The binder covers a patch on a cyanobacterial S-adenosylmethionine decarboxylase, an enzyme of polyamine synthesis. The patch is mostly helix, with a strand along one edge, and mixes acidic and hydrophobic side chains. The binder is a nanobody, numbered sequentially along its chain rather than by an antibody scheme. All structures and binding effects here are model predictions, and experiments might show something different.

Target sequence: MNIYQCNLSKVRSRDRIVTFLNRLCSEILDMKMYGEPLLERFGQNRPINTGYTIVQLVETSSIVAHFSELNNSVYLEIFSCKPYDPNIVSDFCCNYFEAETVEQYFLERK

Starting nanobody: QVQLVESGGGLVQAGDSLRLSCAASGRTSSNPLLGWFRQALGKEREFVAVIRWKAGITYYTDSVKGRFTISRDNAKNTVYLQMNSLKPEDTAVYYCARGDPDILFGFFNPENVDYWGQGTQVTVSS

The predicted pose of the binder on its target:
């Protein structure tokens, strides 16, 4: 999913990104995190790409996101073998980042 | 301060369609939850459907997925519930409900509803 017009103070904050991930996994997806997230800030030499990238393993799944500081945007992918409702996830993400719009892409693999 | 007025209920046959309307008036938050609960005789009020006002994201209880559609009209400040392929099990009083912007879909329940409508009866005969 792509999340636009986010609160910039959350998008550029390591601590608030970690809080987002913890709430997403425990409160929304009910998925147990495996190990520490890979979390790094990249793209300082290309402002369009500046921001944090996160990769988190969860049991049977993965969460990957890029946080664009220039665009106040979050680009989030959840690859999960466990069922989840993309509308519940989208509502949480928009609420957490105080976003105005979301583009949702959901693909069910059979 | 906020008023919710339902309309469109009635008596129909199994397999028929109905459209419920809920007009919101008064001072409102910018991005509430608006939705529908129902209460069958002798049962507790149960969640049916909800829409996030700004983003238009929707969520449904399993028993109505594919049959019911919630929608909104920004200009009229109105929420609709299109109910298709109605079953006798859908017989209930349908209540329009509003939730505070901070309430999420997974937590939209009767305890978290700010304002209720008066309810409209839907009766589906076999």
């Amino acid at each position: 999913m792509n999340i636009y017009q986010c609160n910039l103070s959350k998008v550029r904050s390591r601590d608030r990104i970690v809080t987002f991930l913890n709430r997403l996994c425990s409160e929304i997806l009910d998925m147990k995190m495996y190990g520490e997230p890979l979390l790094e800030r990249f793209g300082q030499n290309r402002p369009i790409n500046t921001g944090y990238t996160i990769v988190q393993l969860v049991e049977t799944s993965s969460i990957v996101a890029h946080f664009s500081e220039l665009n106040n945007s979050v680009y989030l992918e959840i690859f999960s073998c466990k069922p989840y409702d993309p509308n519940i996830v989208s509502d949480f993400c928009c609420n957490y980042f105080e976003a105005e719009t979301v583009e949702q892409y959901f693909l069910e693999r059979k | 301060q906020v008023q919710l007025v339902e309309s469109g209920g009635g008596l129909v046959q199994a397999g028929d369609s109905l459209r419920l309307s809920c007009a919101a008036s008064g001072r409102t938050s910018s991005n509430p939850l608006l939705g529908w609960f129902r209460q069958a005789l002798g049962k507790e009020r149960e969640f049916v459907a909800v829409i996030r006002w700004k983003a238009g994201i929707t969520y449904y209880t399993d028993s109505v997925k594919g049959r019911f559609t919630i929608s909104r009209d920004n200009a009229k400040n109105t929420v609709y519930l299109q109910m298709n392929s109605l079953k006798p099990e859908d017989t209930a009083v349908y209540y329009c409900a509003r939730g505070d912007p901070d309430i999420l879909f997974g937590f939209f329940n009767p305890e978290n509803v700010d304002y209720w409508g008066q309810g409209t009866q839907v009766t589906v005969s076999s």

The first variant makes the substitution L34M in CDR1, where the leucine has no steady contact with the target. Predicted affinity is essentially unchanged. Methionine makes no lasting contact either, as might be expected of a similar side chain away from the interface, and the starting design remains the best so far.

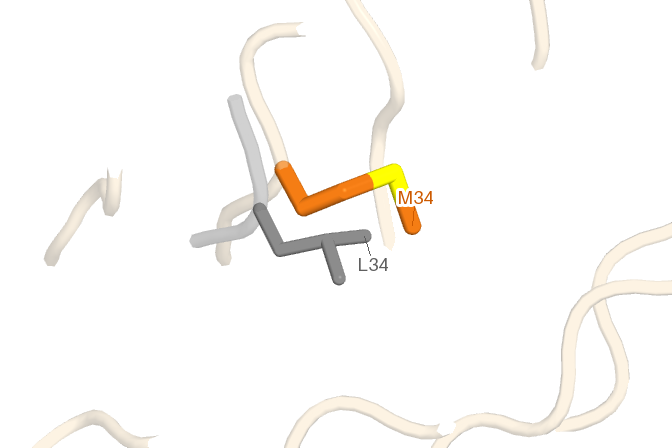
L34M with no target residue near enough to draw; close-ups show old side chains in gray, new ones in orange and target residues in blue. The close-ups each come from a single predicted structure, whose polar contacts are dashed; a bond that most other predictions lack is treated as absent in the text.

I57Y changes a CDR2 isoleucine that rests against target N87, S90 and V102. The variant underperforms badly in silico, with no reliable binding pose. The space between helix and strand may be too tight for an aromatic ring.

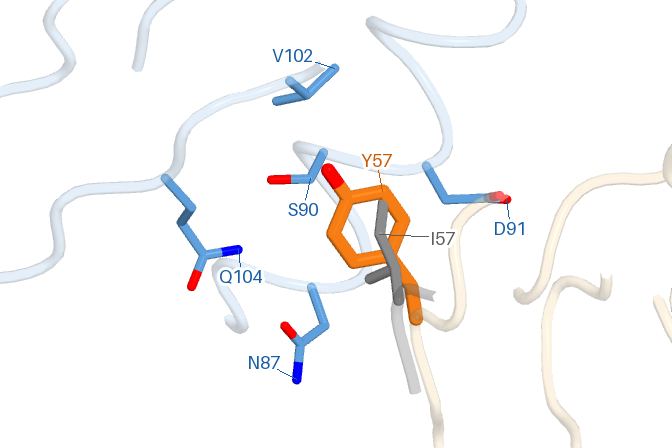
I57Y with target N87, S90, D91, V102 and Q104.

I57Q replaces the same isoleucine, together with T58M at a residue whose backbone hydrogen-bonds to target N87. Predicted affinity decreases sharply, and the binder's placement becomes uncertain. Glutamine may be too polar to lie against target V102, though the two substitutions cannot be judged separately.

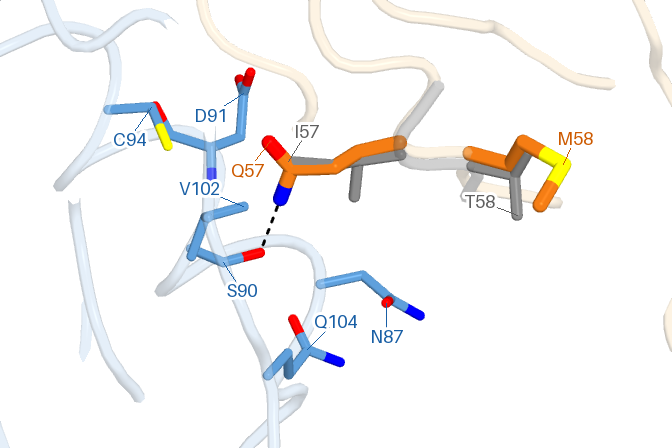
I57Q and T58M with target N87, S90, D91, C94 and V102.

T58R alters that threonine again, alongside G106L at a CDR3 glycine with no steady target contact. This pair outperforms the starting design in silico and becomes the best design so far. R58 keeps the backbone bond to target N87, L106 has no lasting contact in this model, and binder P101 loses a backbone hydrogen bond to target N95. These contacts do not explain the gain.

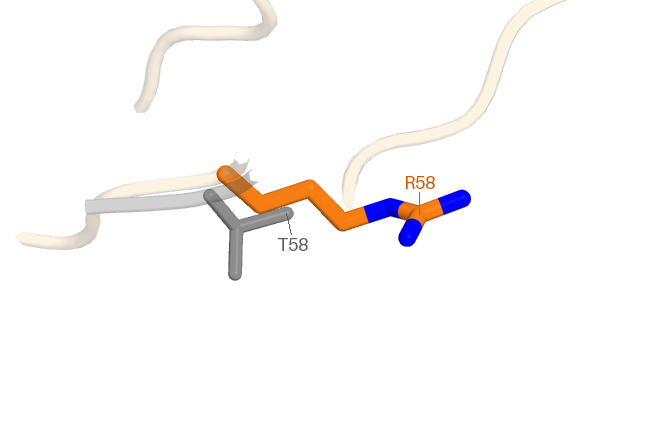
T58R, with no target residue close enough to be shown.

I57N replaces the isoleucine that now touches target D91 as well as N87, S90 and V102. The result is a large decrease in predicted affinity, without a trustworthy pose. Asparagine is close to isoleucine in size but polar, so this site probably needs hydrophobic character as well as fit.

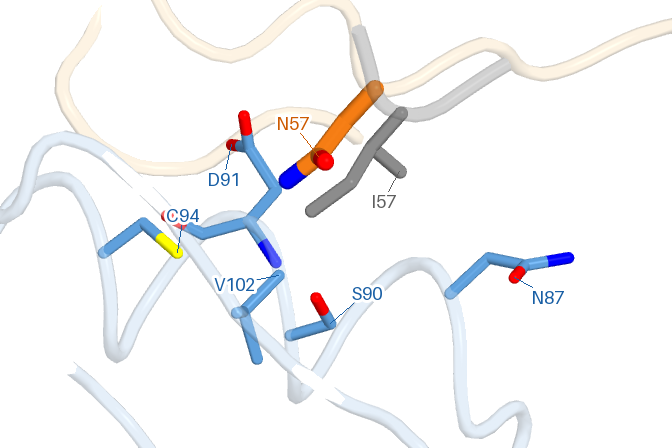
I57N among target N87, S90, D91, C94 and V102.

Y59V removes a CDR2 ring lying on target D85 and I88, while L104R replaces a CDR3 leucine that touches target D91. In silico, the variant falls far below the best design so far and finds no convincing pose. Valine may be too short to cover target I88, or arginine ill-suited to a partly hydrophobic surface.

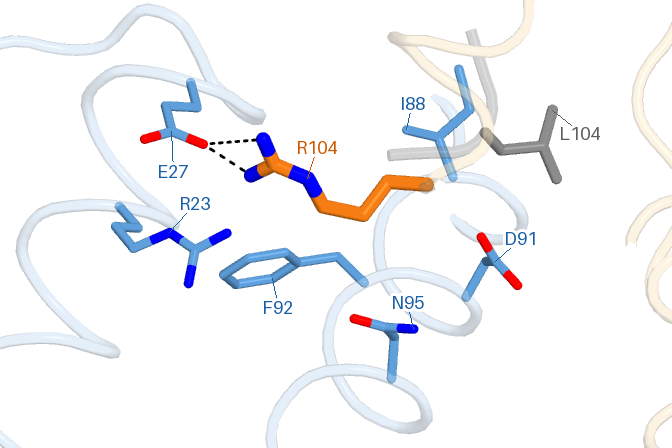
L104R with target R23, E27, I88, D91, F92 and N95.

R52S and D102T each replace a salt-bridging residue: R52 in CDR2 pairs with target D91, and D102 in CDR3 with target R23. Predicted affinity drops steeply, and no dependable pose emerges. Losing two complementary charges is a plausible cause, but their shares are unknown.

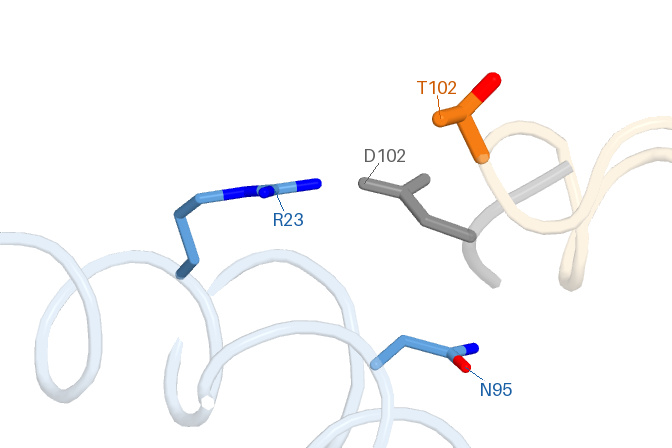
D102T near target R23 and N95, with the variant laid onto the earlier design's pose.

R52Y again changes the partner of target D91, this time with Y59M at the ring covering target D85 and I88. The combination underperforms by a wide margin in silico, its pose unresolved. Tyrosine cannot supply arginine's charge and methionine lacks a flat ring, so either could be responsible.

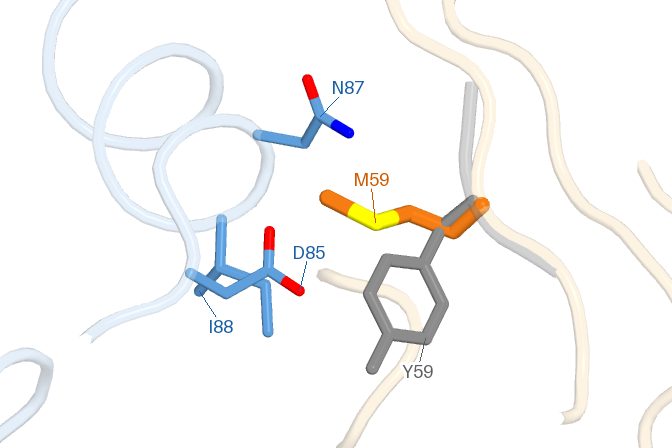
Y59M near target D85, N87 and I88, with the variant superimposed on the earlier pose.

In CDR3, I103H replaces an isoleucine in contact with target E27 and I28. Predicted affinity decreases. Histidine keeps target I28 but trades E27 for F92, while binder L104 gains contact with target I88 and a backbone hydrogen bond to D91. The added contacts bring no net benefit, perhaps because a flat, polar ring fits less well than isoleucine.

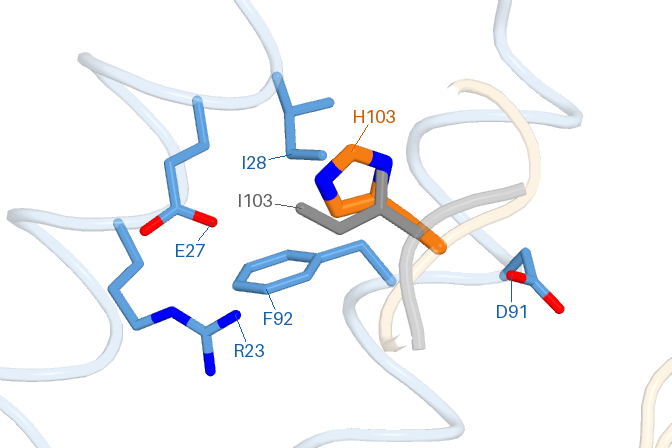
I103H with target R23, E27, I28, D91 and F92.

I103L swaps the same residue, still against target E27 and I28, for its isomer. This variant strongly underperforms in silico and cannot be placed with confidence. Since leucine is just as hydrophobic, shape probably matters: isoleucine branches at its first side-chain carbon, which neither leucine nor histidine does.

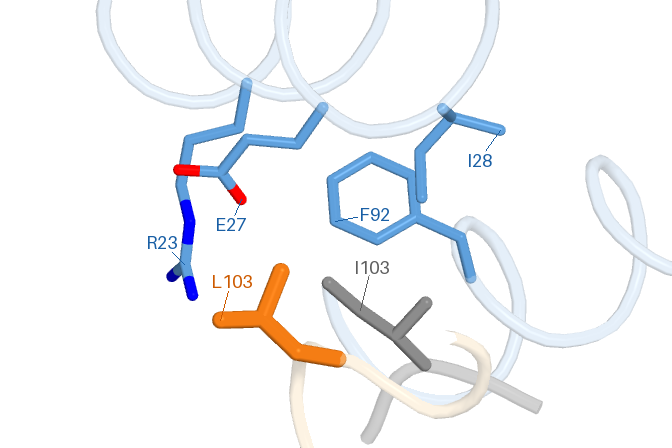
I103L with target R23, E27, I28 and F92.

D102R joins I103L, altering both the salt bridge to target R23 and the contact with target E27 and I28. Predicted affinity is again far lower, with no reliable pose. An arginine could repel target R23, but I103L alone already causes a large decrease, so this says little about position 102.

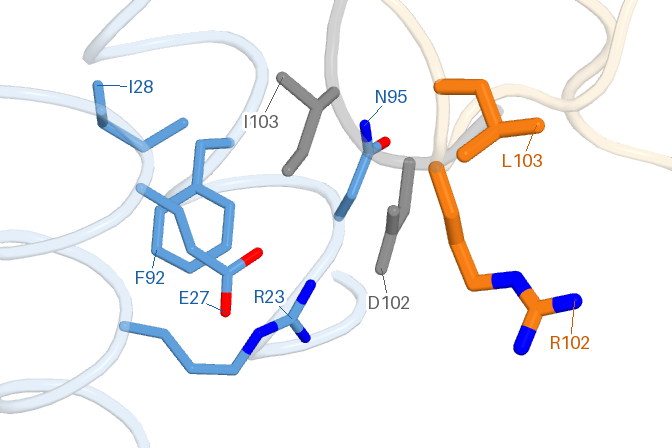
D102R and I103L near target R23, E27, I28, F92 and N95, overlaid on the earlier pose.

K54H changes a CDR2 lysine that lies against target E100 and forms a salt bridge with it. A large decrease in predicted affinity follows, and the pose is uncertain. Histidine is shorter and mostly uncharged at neutral pH, so it probably cannot maintain the pairing.

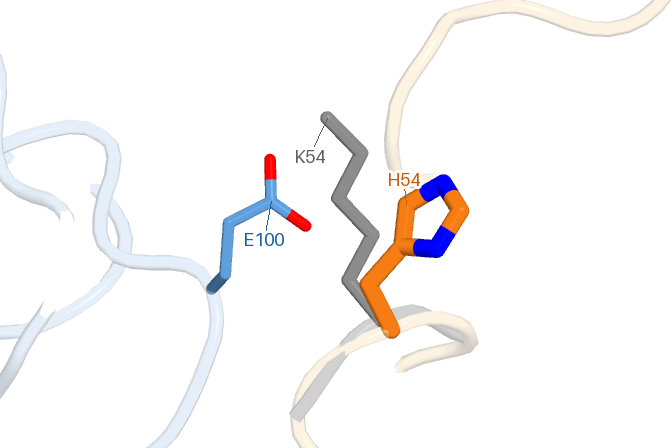
K54H beside target E100, with the variant placed on the earlier pose.

F105I replaces a CDR3 phenylalanine whose contact in the best design so far is target I88. The variant outperforms that design in silico and takes its place. Isoleucine touches both target I88 and D91, and its backbone hydrogen-bonds to D91. A more compact hydrophobic side chain may let the loop settle closer to the helix.

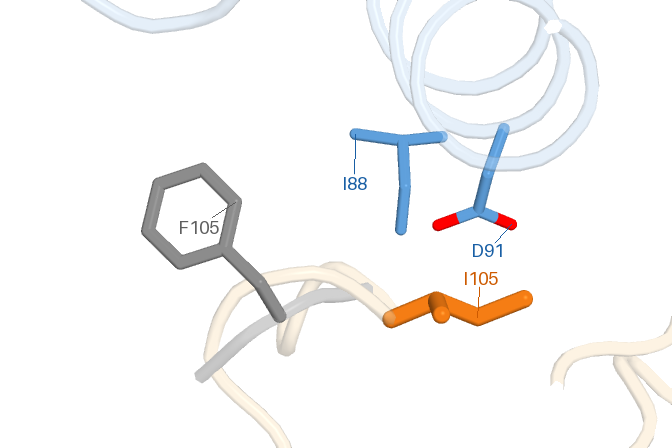
F105I with target I88 and D91, the old binder laid onto the new pose.

A55L enlarges a CDR2 alanine that only grazes target E100, and F107N replaces a CDR3 residue with no steady target contact. Predicted affinity increases, making this the best design so far. L55 reaches target C94, E100 and T101, while N107 has no lasting contact; binder K54 loses its packing against E100 but keeps the salt bridge. Leucine filling space between helix and strand is a likely explanation, although F107N may contribute too.

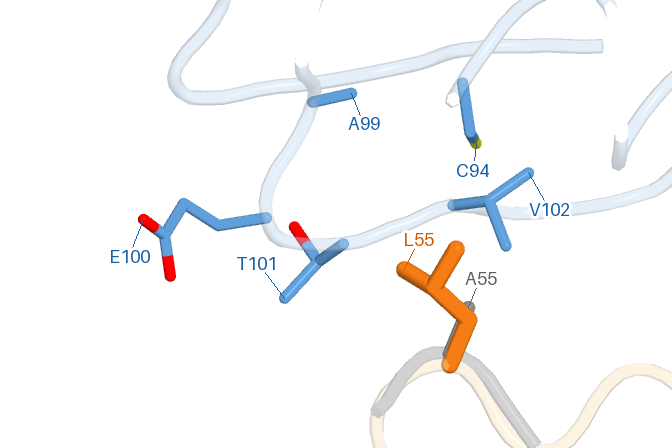
A55L with target C94, A99, E100, T101 and V102.

L55I changes that leucine on target C94, E100 and T101, while I57Y replaces the isoleucine on target N87, S90, D91 and V102. The pair underperforms severely in silico, leaving no credible pose. I57Y was very costly on its own earlier, so the effect of L55I remains open.

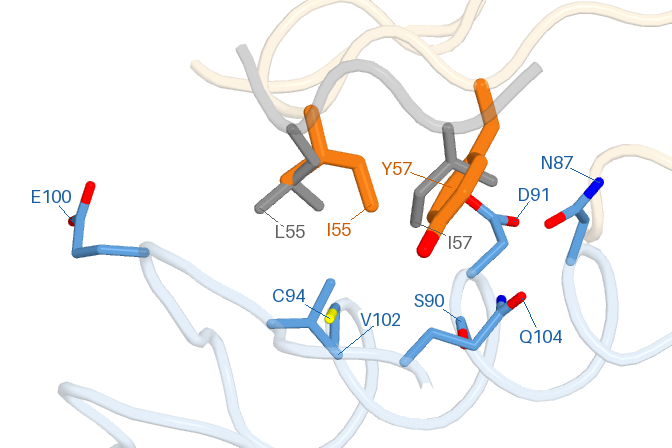
L55I and I57Y with target N87, S90, D91, C94, E100 and V102.

I105Y puts a ring in place of the isoleucine that touches target I88 and D91 and bonds to D91 through its backbone. Predicted affinity decreases greatly. Tyrosine keeps both D91 interactions but loses I88. Binder K65 gains a salt bridge to target D85 and binder L106 reaches target I28, but binder K54 loses its bridge to target E100 and binder I57 its contact with D91. The bulky, hydroxyl-bearing ring seems to shift the whole interface.

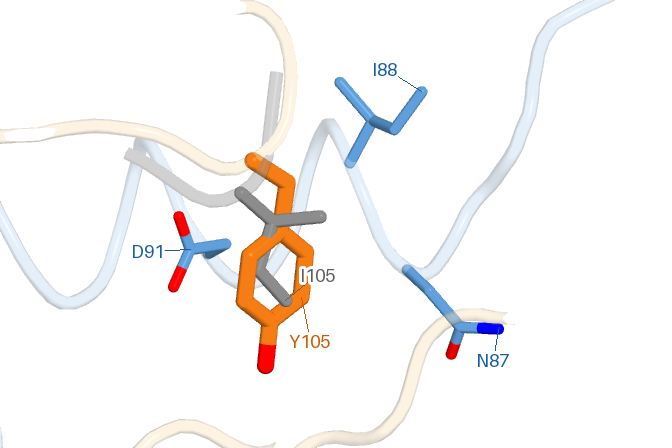
I105Y with target N87, I88 and D91.

R52Y replaces the arginine paired with target D91, and L106I changes a leucine that by now rests on target I88. In silico, this variant underperforms by a long way and has no well-defined pose. Every variant lacking R52 has fared similarly, which suggests its charge matters, though each carries a second substitution.

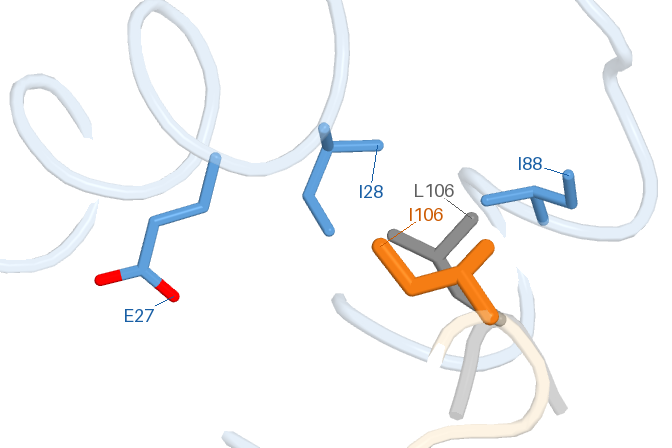
L106I with target E27, I28 and I88.

L104I reshapes a leucine now on target F92 and N95, and I105A trims the isoleucine on target I88 and D91. Predicted affinity falls substantially. I104 keeps the same partners, and A105 retains its contact and backbone bond with D91 but loses I88. New contacts from binder K65, P101 and L106, to target D85, N95 and I28 respectively, do not compensate. As with tyrosine, uncovering target I88 may be the cost, though L104I could share the blame.

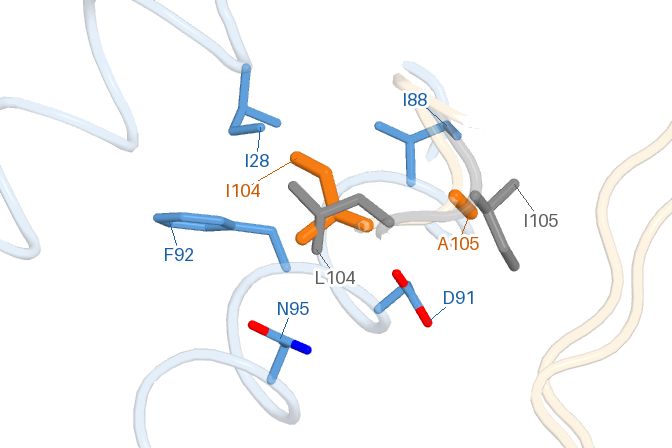
L104I and I105A with target I28, I88, D91, F92 and N95.

The best design overall carries A55L, T58R, F105I, G106L and F107N. It far outperforms the starting nanobody in silico, and its interface is predicted with confidence.

Final nanobody: QVQLVESGGGLVQAGDSLRLSCAASGRTSSNPLLGWFRQALGKEREFVAVIRWKLGIRYYTDSVKGRFTISRDNAKNTVYLQMNSLKPEDTAVYYCARGDPDILILNFNPENVDYWGQGTQVTVSS

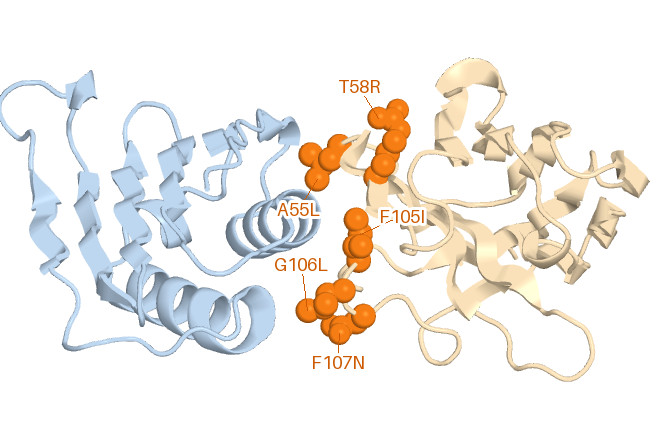
The final complex, with the target pale blue, the binder pale orange and side chains that differ from the start as orange spheres.

The predictions favor a binder that meets this target's acidic residues with long, positive side chains: K54 for target E100 and, on less direct evidence, R52 for target D91. Around these, they favor closely fitting aliphatic residues, with I57 against target N87, S90, D91 and V102, I105 on target I88, and probably L55 against target C94, E100 and T101. Binder Y59 and L106 also cover target I88, and L104 covers target F92 and N95, although none was tested alone. The backbones of binder residues 58 and 105 hydrogen-bond to target N87 and D91, respectively. Isoleucine is also preferred at binder position 103, though it is not among the final model's steady contacts.

The predictions argue against polar or aromatic residues at binder position 57, histidine at 54, histidine or leucine at 103, and a ring at 105. They also caution against giving up a salt bridge or the cover over target I88, even when new contacts appear elsewhere.